# Reshaping a nanobody interface with a Colwelliaceae DUF3718 protein

An aspartate stood out in this site on a DUF3718 domain-containing protein from Colwelliaceae. It lay where a helix gave way to a short strand, and the starting nanobody placed both an arginine and an aspartate of its own beside it.

Target sequence: MKPLIFITFAAFAGFVYVPASQSANLASNICEYVAVDDKGRLRKLLKSNRLKLRNVFKDVSCDNDNILIFAAKKNAKEIGQLLIKKLPKGVIESELENLVSISPQLAELAQARIN

Starting nanobody: EVQLVESGGGVVQPGGSLRLSCAASGFTFDDYIMHWVRQAPGKGPEWVSSISRGADIILYADSVKGRFTISRDNSKNTLYLQMNSLRPEDTALYYCARTKRMTVTPDGYYLQIDYSSQGTLVTVSS

That residue was target Asp59. Nearby, the binder's long CDR3 loop made backbone hydrogen bonds to two target segments, Asp59 to Asp63 and Gly14 to Val18. Numbering is sequential along each chain, with no antibody scheme applied.

All structures and binding effects here are a model's plausible guesses, not measurements. Each round made replacements in the incumbent, the best binder design up to that point.

## Round 1: Asp56Phe and Thr103Leu

With Asp56Phe and Thr103Leu included, the binder was predicted to fall far short of the starting design. Asp56, in CDR2, had rested on target Leu51 near the like charge of Asp59, while Thr103 in CDR3 grazed target Ser61 and Asn64. Removing that repulsion looked reasonable, but the variant could not be placed reliably, and the start remained the incumbent.

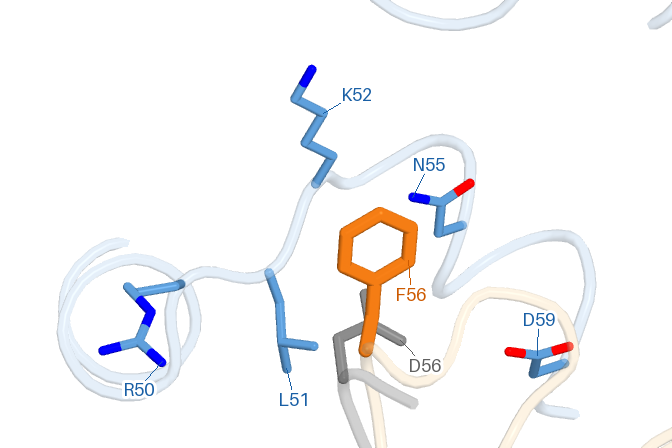
Asp56Phe near target Leu51, Asn55 and Asp59, with the old side chain gray, the new one orange and target residues blue. Throughout, dashed lines are the polar contacts of just the one model drawn; the text counts only contacts that most of the models share.

## Round 2: Leu59Tyr and Tyr110Phe

The modelled grip of the Leu59Tyr and Tyr110Phe variant loosened sharply. Binder Leu59, at the edge of CDR2, had touched target Ala24, and Tyr110 in CDR3 had lain against target Phe15 and Tyr17. No dependable pose emerged to show whether the added ring or the lost hydroxyl mattered more.

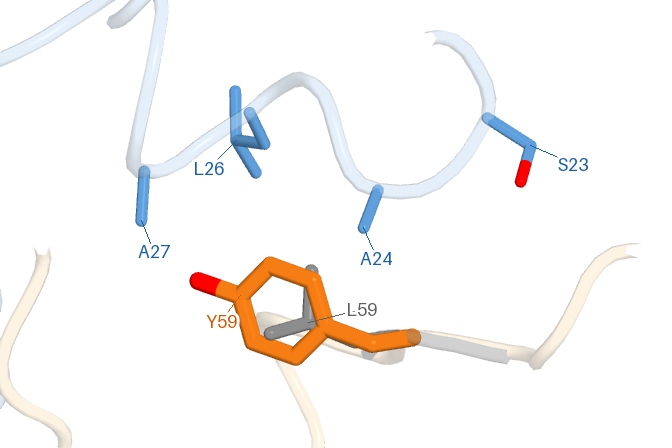
Leu59Tyr beside target Ser23, Ala24, Leu26 and Ala27.

## Round 3: Ile33His, Val104Gln and Gln112Tyr

The computed effect of Ile33His, Val104Gln and Gln112Tyr was strongly detrimental. Ile33 in CDR1 had contacted target Asp59, and Gln112 target Phe15. Val104 had nestled against target Ala27, Ser28 and Cys31, a helical patch that may not accept a longer, polar side chain. The binding mode became too uncertain to check that.

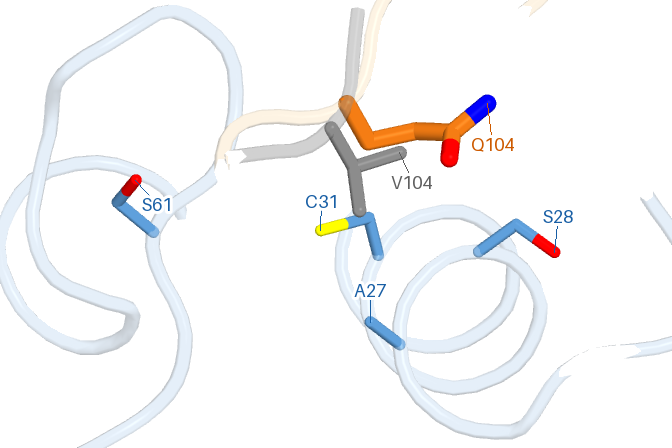
Val104Gln among target Ala27, Ser28, Cys31 and Ser61.

## Round 4: Asp56Thr, Leu59Trp and Gln112Met

A binder carrying Asp56Thr, Leu59Trp and Gln112Met was expected to underperform the incumbent badly. The original side chains had met target Leu51, Ala24 and Phe15, respectively. Offering these nonpolar partners more nonpolar surface nevertheless produced no convincing complex.

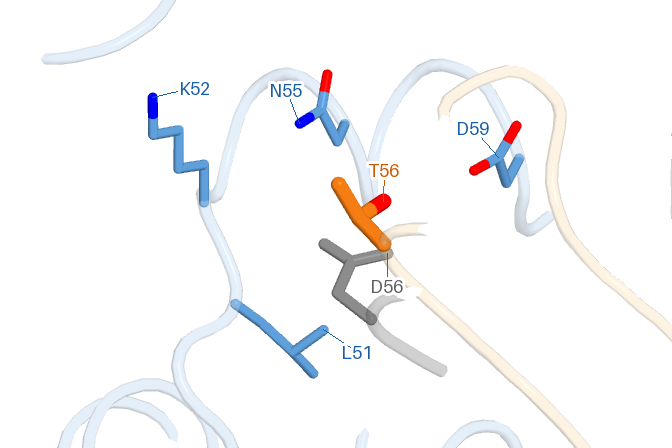
Asp56Thr near target Leu51, Lys52, Asn55 and Asp59.

## Round 5: Arg53Ala, Ile57Leu and Arg101Gly

With Arg53Ala, Ile57Leu and Arg101Gly, the predicted grip loosened. In CDR2, alanine gave up Arg53's salt bridge to target Asp59 and its hydrogen bond to the Lys58 backbone, a plausible cost. Leu57 kept target Leu26 but lost Leu51. In CDR3, Arg101 had leaned on target Ser61, whereas glycine only brushed Asp59. New packing elsewhere, against target Phe9, Val18 and Asn64, apparently did not compensate.

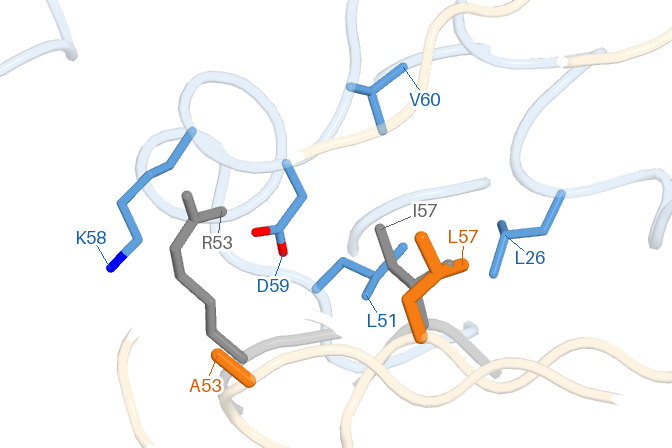
Ile57Leu and Arg53Ala with target Leu26, Leu51, Lys58 and Asp59.

## Round 6: Tyr109His and Leu111Tyr

The effect of Tyr109His and Leu111Tyr on modelled binding was severely unfavorable. Tyr109 and Leu111 had paired backbones with target Val18 and Val16, respectively, and packed against those valines. The variant had no trustworthy pose, perhaps because more polar rings suited this greasy strand poorly.

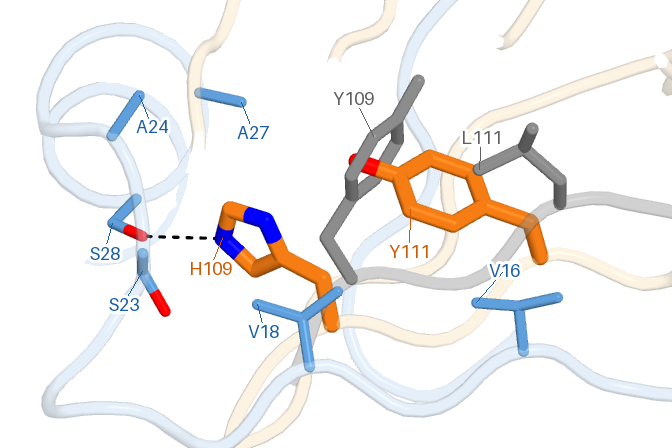
Tyr109His and Leu111Tyr near target Val16 and Val18.

## Round 7: Ile33Gln, Asp56Gln and Tyr110Asn

With Ile33Gln, Asp56Gln and Tyr110Asn present, the binder was predicted to trail the incumbent by a wide margin. Amides replaced side chains that had touched target Asp59, Leu51 and the Phe15 and Tyr17 pair, respectively. Lost hydrophobic surface at binder positions 33 and 110 may have contributed, but the model settled on no clear arrangement.

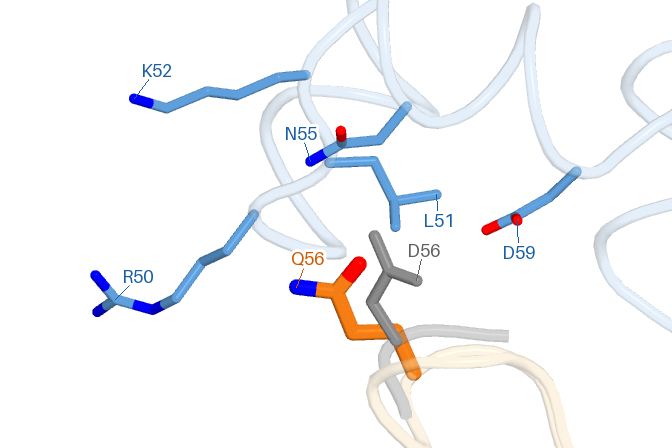
Asp56Gln beside target Leu51, Asn55 and Asp59.

## Round 8: Met102Ile and Tyr109Leu

The computed grip of the Met102Ile and Tyr109Leu variant tightened, and it became the incumbent. Ile102 retained the backbone hydrogen bonds to target Asp59 and Ser61, and Leu109 kept both pairing and packing with target Val18. Binder Arg101 gained contact with target Asp59, while binder Leu59 left target Ala24. A beta-branched isoleucine may favor the extended backbone, though the largely unchanged contacts did not explain the gain.

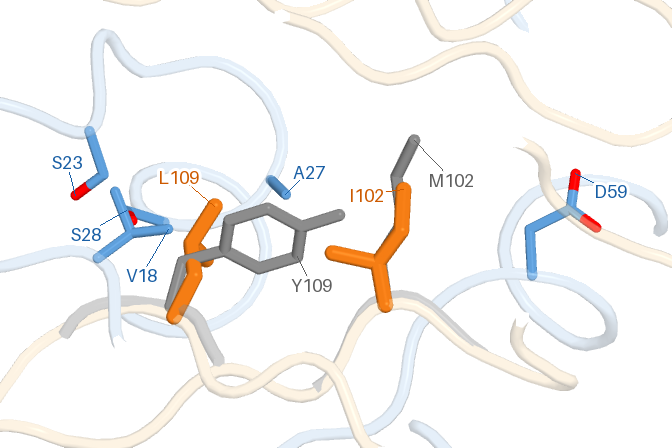
Tyr109Leu and Met102Ile with target Val18, Ala27 and Asp59.

## Round 9: Leu59Phe, Arg101Gln and Ile102Val

The predicted effect of Leu59Phe, Arg101Gln and Ile102Val was highly detrimental. Phe59 touched target Leu26, as the incumbent's leucine did, and Val102 preserved the backbone pairing. Gln101 stayed on target Asp59 but exchanged packing against Ser61 for a hydrogen bond to the Lys58 backbone. These modest shifts left the size of the loss unexplained.

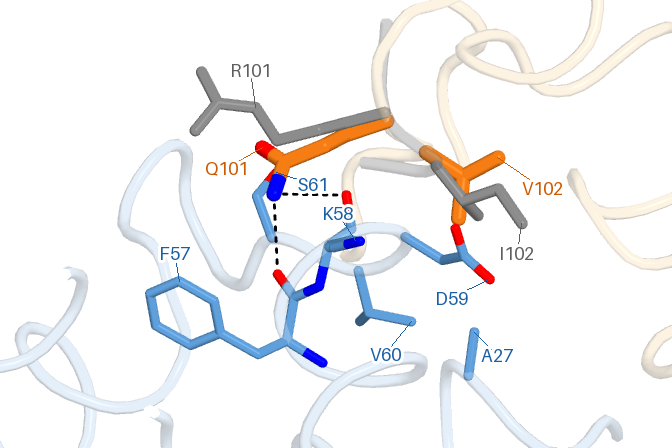
Arg101Gln and Ile102Val alongside target Lys58, Asp59 and Ser61.

## Round 10: Leu59Phe, Asp107Gly and Ile113Leu

With Leu59Phe, Asp107Gly and Ile113Leu, the binder was expected to lag far behind the incumbent. Binder position 59 shifted from target Leu26 to Asn25 and Ala27. Gly107 kept its backbone bond to target Ala20 but traded packing on Tyr17 for a hydrogen bond. Leu113 still held target Gly14 and Val16, although binder Leu111 stopped packing against that valine. Glycine may also have made CDR3 too flexible.

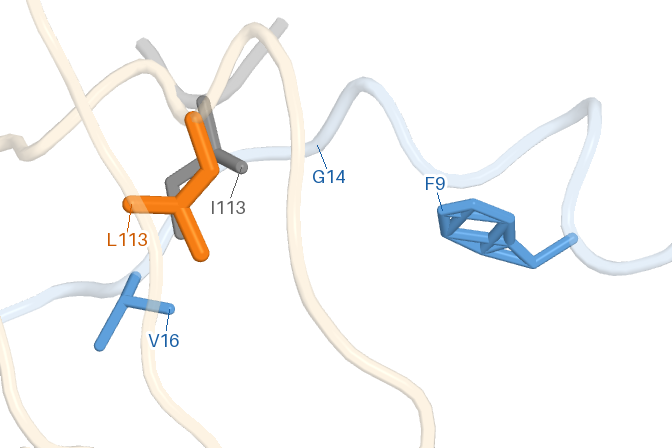
Ile113Leu near target Phe9, Gly14 and Val16.

## Round 11: Leu59Asp and Arg101Asn

The modelled grip of the Leu59Asp and Arg101Asn variant weakened greatly. The new aspartate lay against target Asn25 instead of hydrophobic Leu26. Asn101 merely skimmed target Lys58, Asp59 and Ser61, where arginine had packed against the last two. Both losses could have contributed.

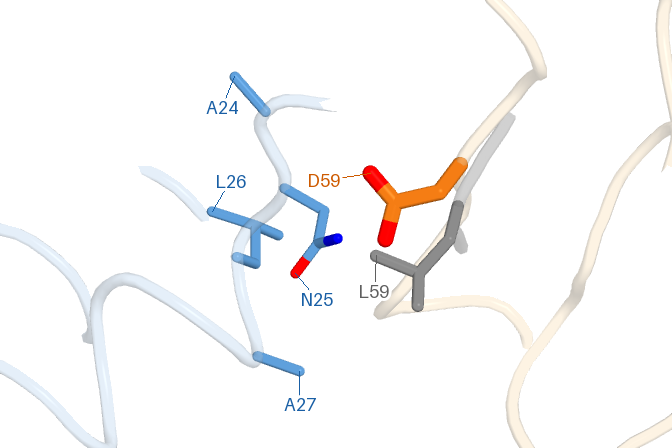
Leu59Asp beside target Ala24, Asn25, Leu26 and Ala27.

## Round 12: Thr103Leu, Val104Thr and Thr105Lys

Together, Thr103Leu, Val104Thr and Thr105Lys were very harmful to predicted binding. Leu103 packed against target Asn64 and Lys105 hydrogen-bonded to it, where both threonines had made only glancing contacts. Thr104 kept its backbone pairing and added a bond to target Ser61, but lost Ser28. Binder Arg101 came off target Asp59, while binder Asp62 and Lys65 reached target Gln22 and Ala24. Burying a hydroxyl in valine's place may have cost more than the new bonds returned.

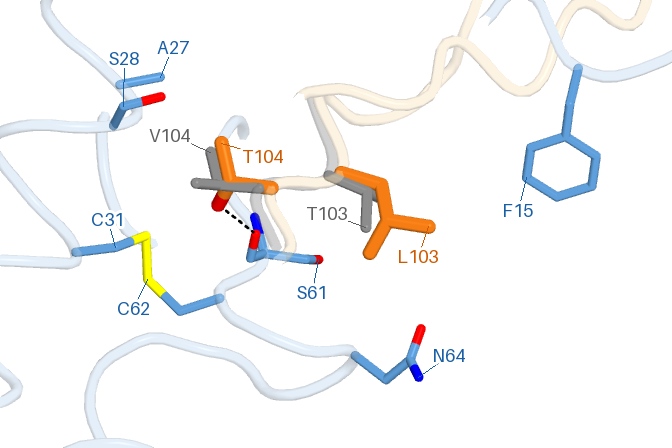
Val104Thr and Thr103Leu with target Ala27, Ser28, Cys31, Ser61 and Asn64.

## Round 13: Ile57Leu and Arg101Thr

With Ile57Leu and Arg101Thr included, the binder was predicted to outbind the incumbent, and both were carried forward. Leu57 reached target Leu26 and Leu51, where isoleucine had by then touched only Leu26. Thr101 maintained packing on target Asp59 and Ser61 without a positive charge, and binder Leu59 left target Leu26. Bridging two leucines may have helped, but Leu57 had not done so in round 5, so its fit probably depended on its neighbors.

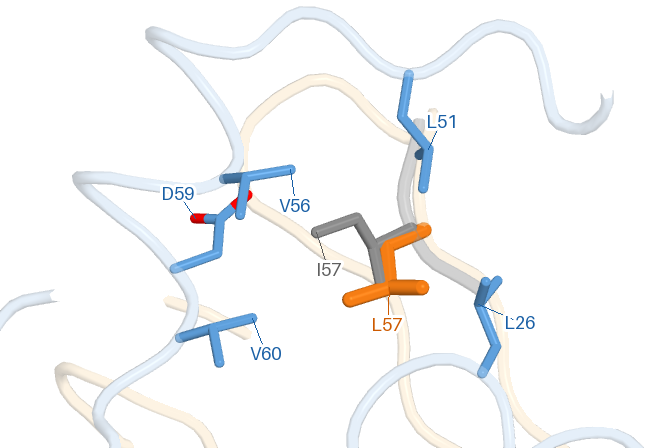
Ile57Leu among target Leu26, Leu51, Val56 and Val60.

## Round 14: Ser52Ala, Leu59Arg and Asp114Ile

The computed grip slackened drastically with Ser52Ala, Leu59Arg and Asp114Ile. The original residues had contacted target Asp59, Ser23 and, faintly, Phe12, respectively. A long, charged arginine may have fitted poorly by the target helix, but no credible pose was available to judge from.

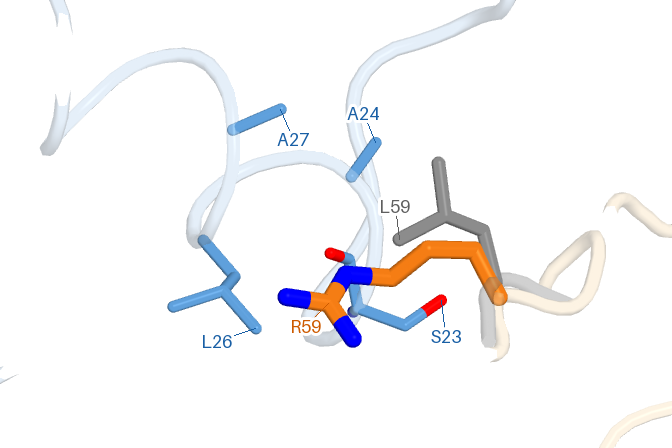
Leu59Arg, laid onto the earlier design's pose, near target Ser23, Ala24 and Leu26.

## Round 15: Gly54Ala, Thr105Ile and Tyr110Leu

The predicted effect of Gly54Ala, Thr105Ile and Tyr110Leu was favorable, giving a new incumbent. Ala54 in CDR2 lightly touched target Asn55, where glycine had had no steady partner. Leu110 kept target Phe15 but gave up tyrosine's packing on Tyr17 and hydrogen bond to Asn64. Position 105, previously just grazing target Asp63, now covered Tyr17. Two aliphatic side chains thus shared the aromatic pair, a possible source of the gain.

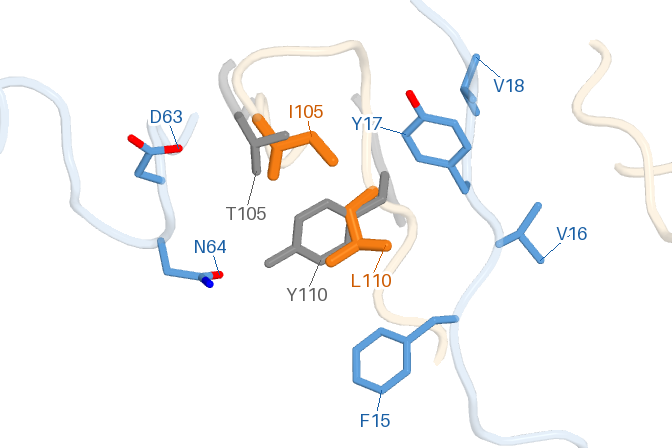
Tyr110Leu and Thr105Ile with target Phe15, Tyr17, Asp63 and Asn64.

## Round 16: Leu110Trp and Ile113Gln

A binder bearing Leu110Trp and Ile113Gln was expected to underperform the incumbent. Trp110 added target Tyr17 to the existing Phe15 contact. Gln113 kept its backbone bond to target Gly14 and packed there, but lost isoleucine's hydrophobic contact with Val16, which may have outweighed that addition. Binder Tyr115 also left target Ala11, and binder Thr103 exchanged its hydrogen bond to target Ser61 for simple packing.

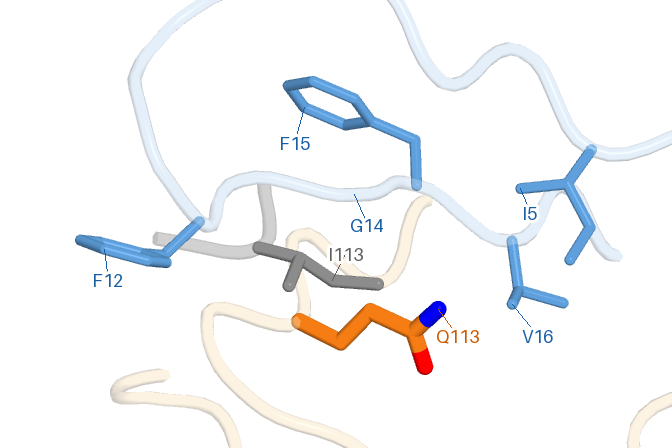
Ile113Gln near target Phe12, Gly14, Phe15 and Val16.

## Round 17: Leu110Val and Tyr115Leu

The modelled grip of the Leu110Val and Tyr115Leu variant neither tightened nor loosened appreciably, so the incumbent stayed. Valine still reached target Phe15, while position 115, at the end of CDR3, went from packing on target Ala11 to brushing Phe12. Both positions seemed to tolerate a smaller nonpolar residue.

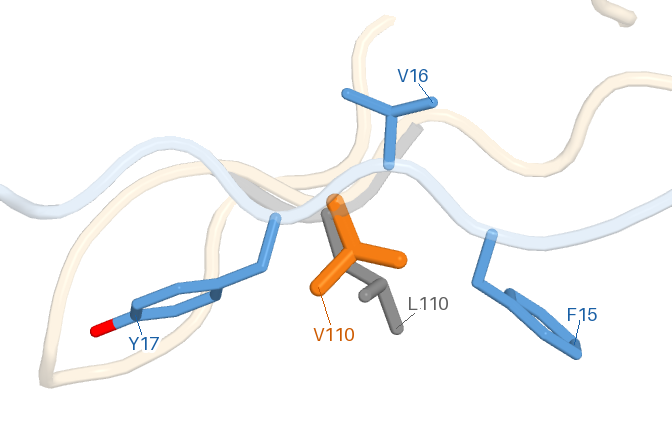
Leu110Val beside target Phe15, Val16 and Tyr17.

## The final design

The round 15 design was the best overall, with predicted binding far better than the start and a confidently modelled interface. It carried Gly54Ala, Ile57Leu, Arg101Thr, Met102Ile, Thr105Ile, Tyr109Leu and Tyr110Leu.

Final sequence: EVQLVESGGGVVQPGGSLRLSCAASGFTFDDYIMHWVRQAPGKGPEWVSSISRAADLILYADSVKGRFTISRDNSKNTLYLQMNSLRPEDTALYYCARTKTITVIPDGLLLQIDYSSQGTLVTVSS

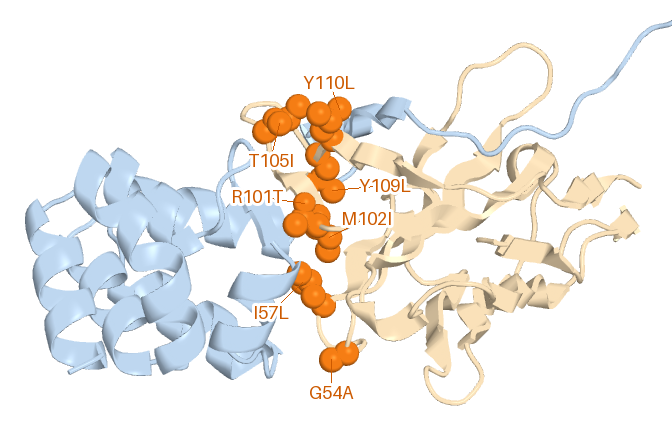
The whole final complex, with the target pale blue, the binder pale orange and side chains that differ from the start as orange spheres.

## What this target wants from a binder

The predictions favored a CDR3 paired with both target strands. Binder positions 102 and 104 bonded to the backbone of target Asp59, Ser61 and Asp63, and positions 109, 111 and 113 to target Val18, Val16 and Gly14. All five ended up aliphatic, with compact Val104 against the target helix. Nonpolar side chains at binder positions 105 and 110 covered target Tyr17 and Phe15.

Around target Asp59, the favored binder kept the Arg53 salt bridge, used threonine at 101 to hydrogen-bond with target Ser61, and set Leu57 against target Leu26 and Leu51. It also kept Asp56, which hydrogen-bonded to target Asn55 despite the nearby like charge.

The predictions argued against polar replacements at binder positions 104, 109, 111 and 113, and every variant that altered binder Ile33, Asp56 or Leu59 fared far worse. Because replacements always came in groups, these preferences describe combinations, and no single replacement was shown to be responsible.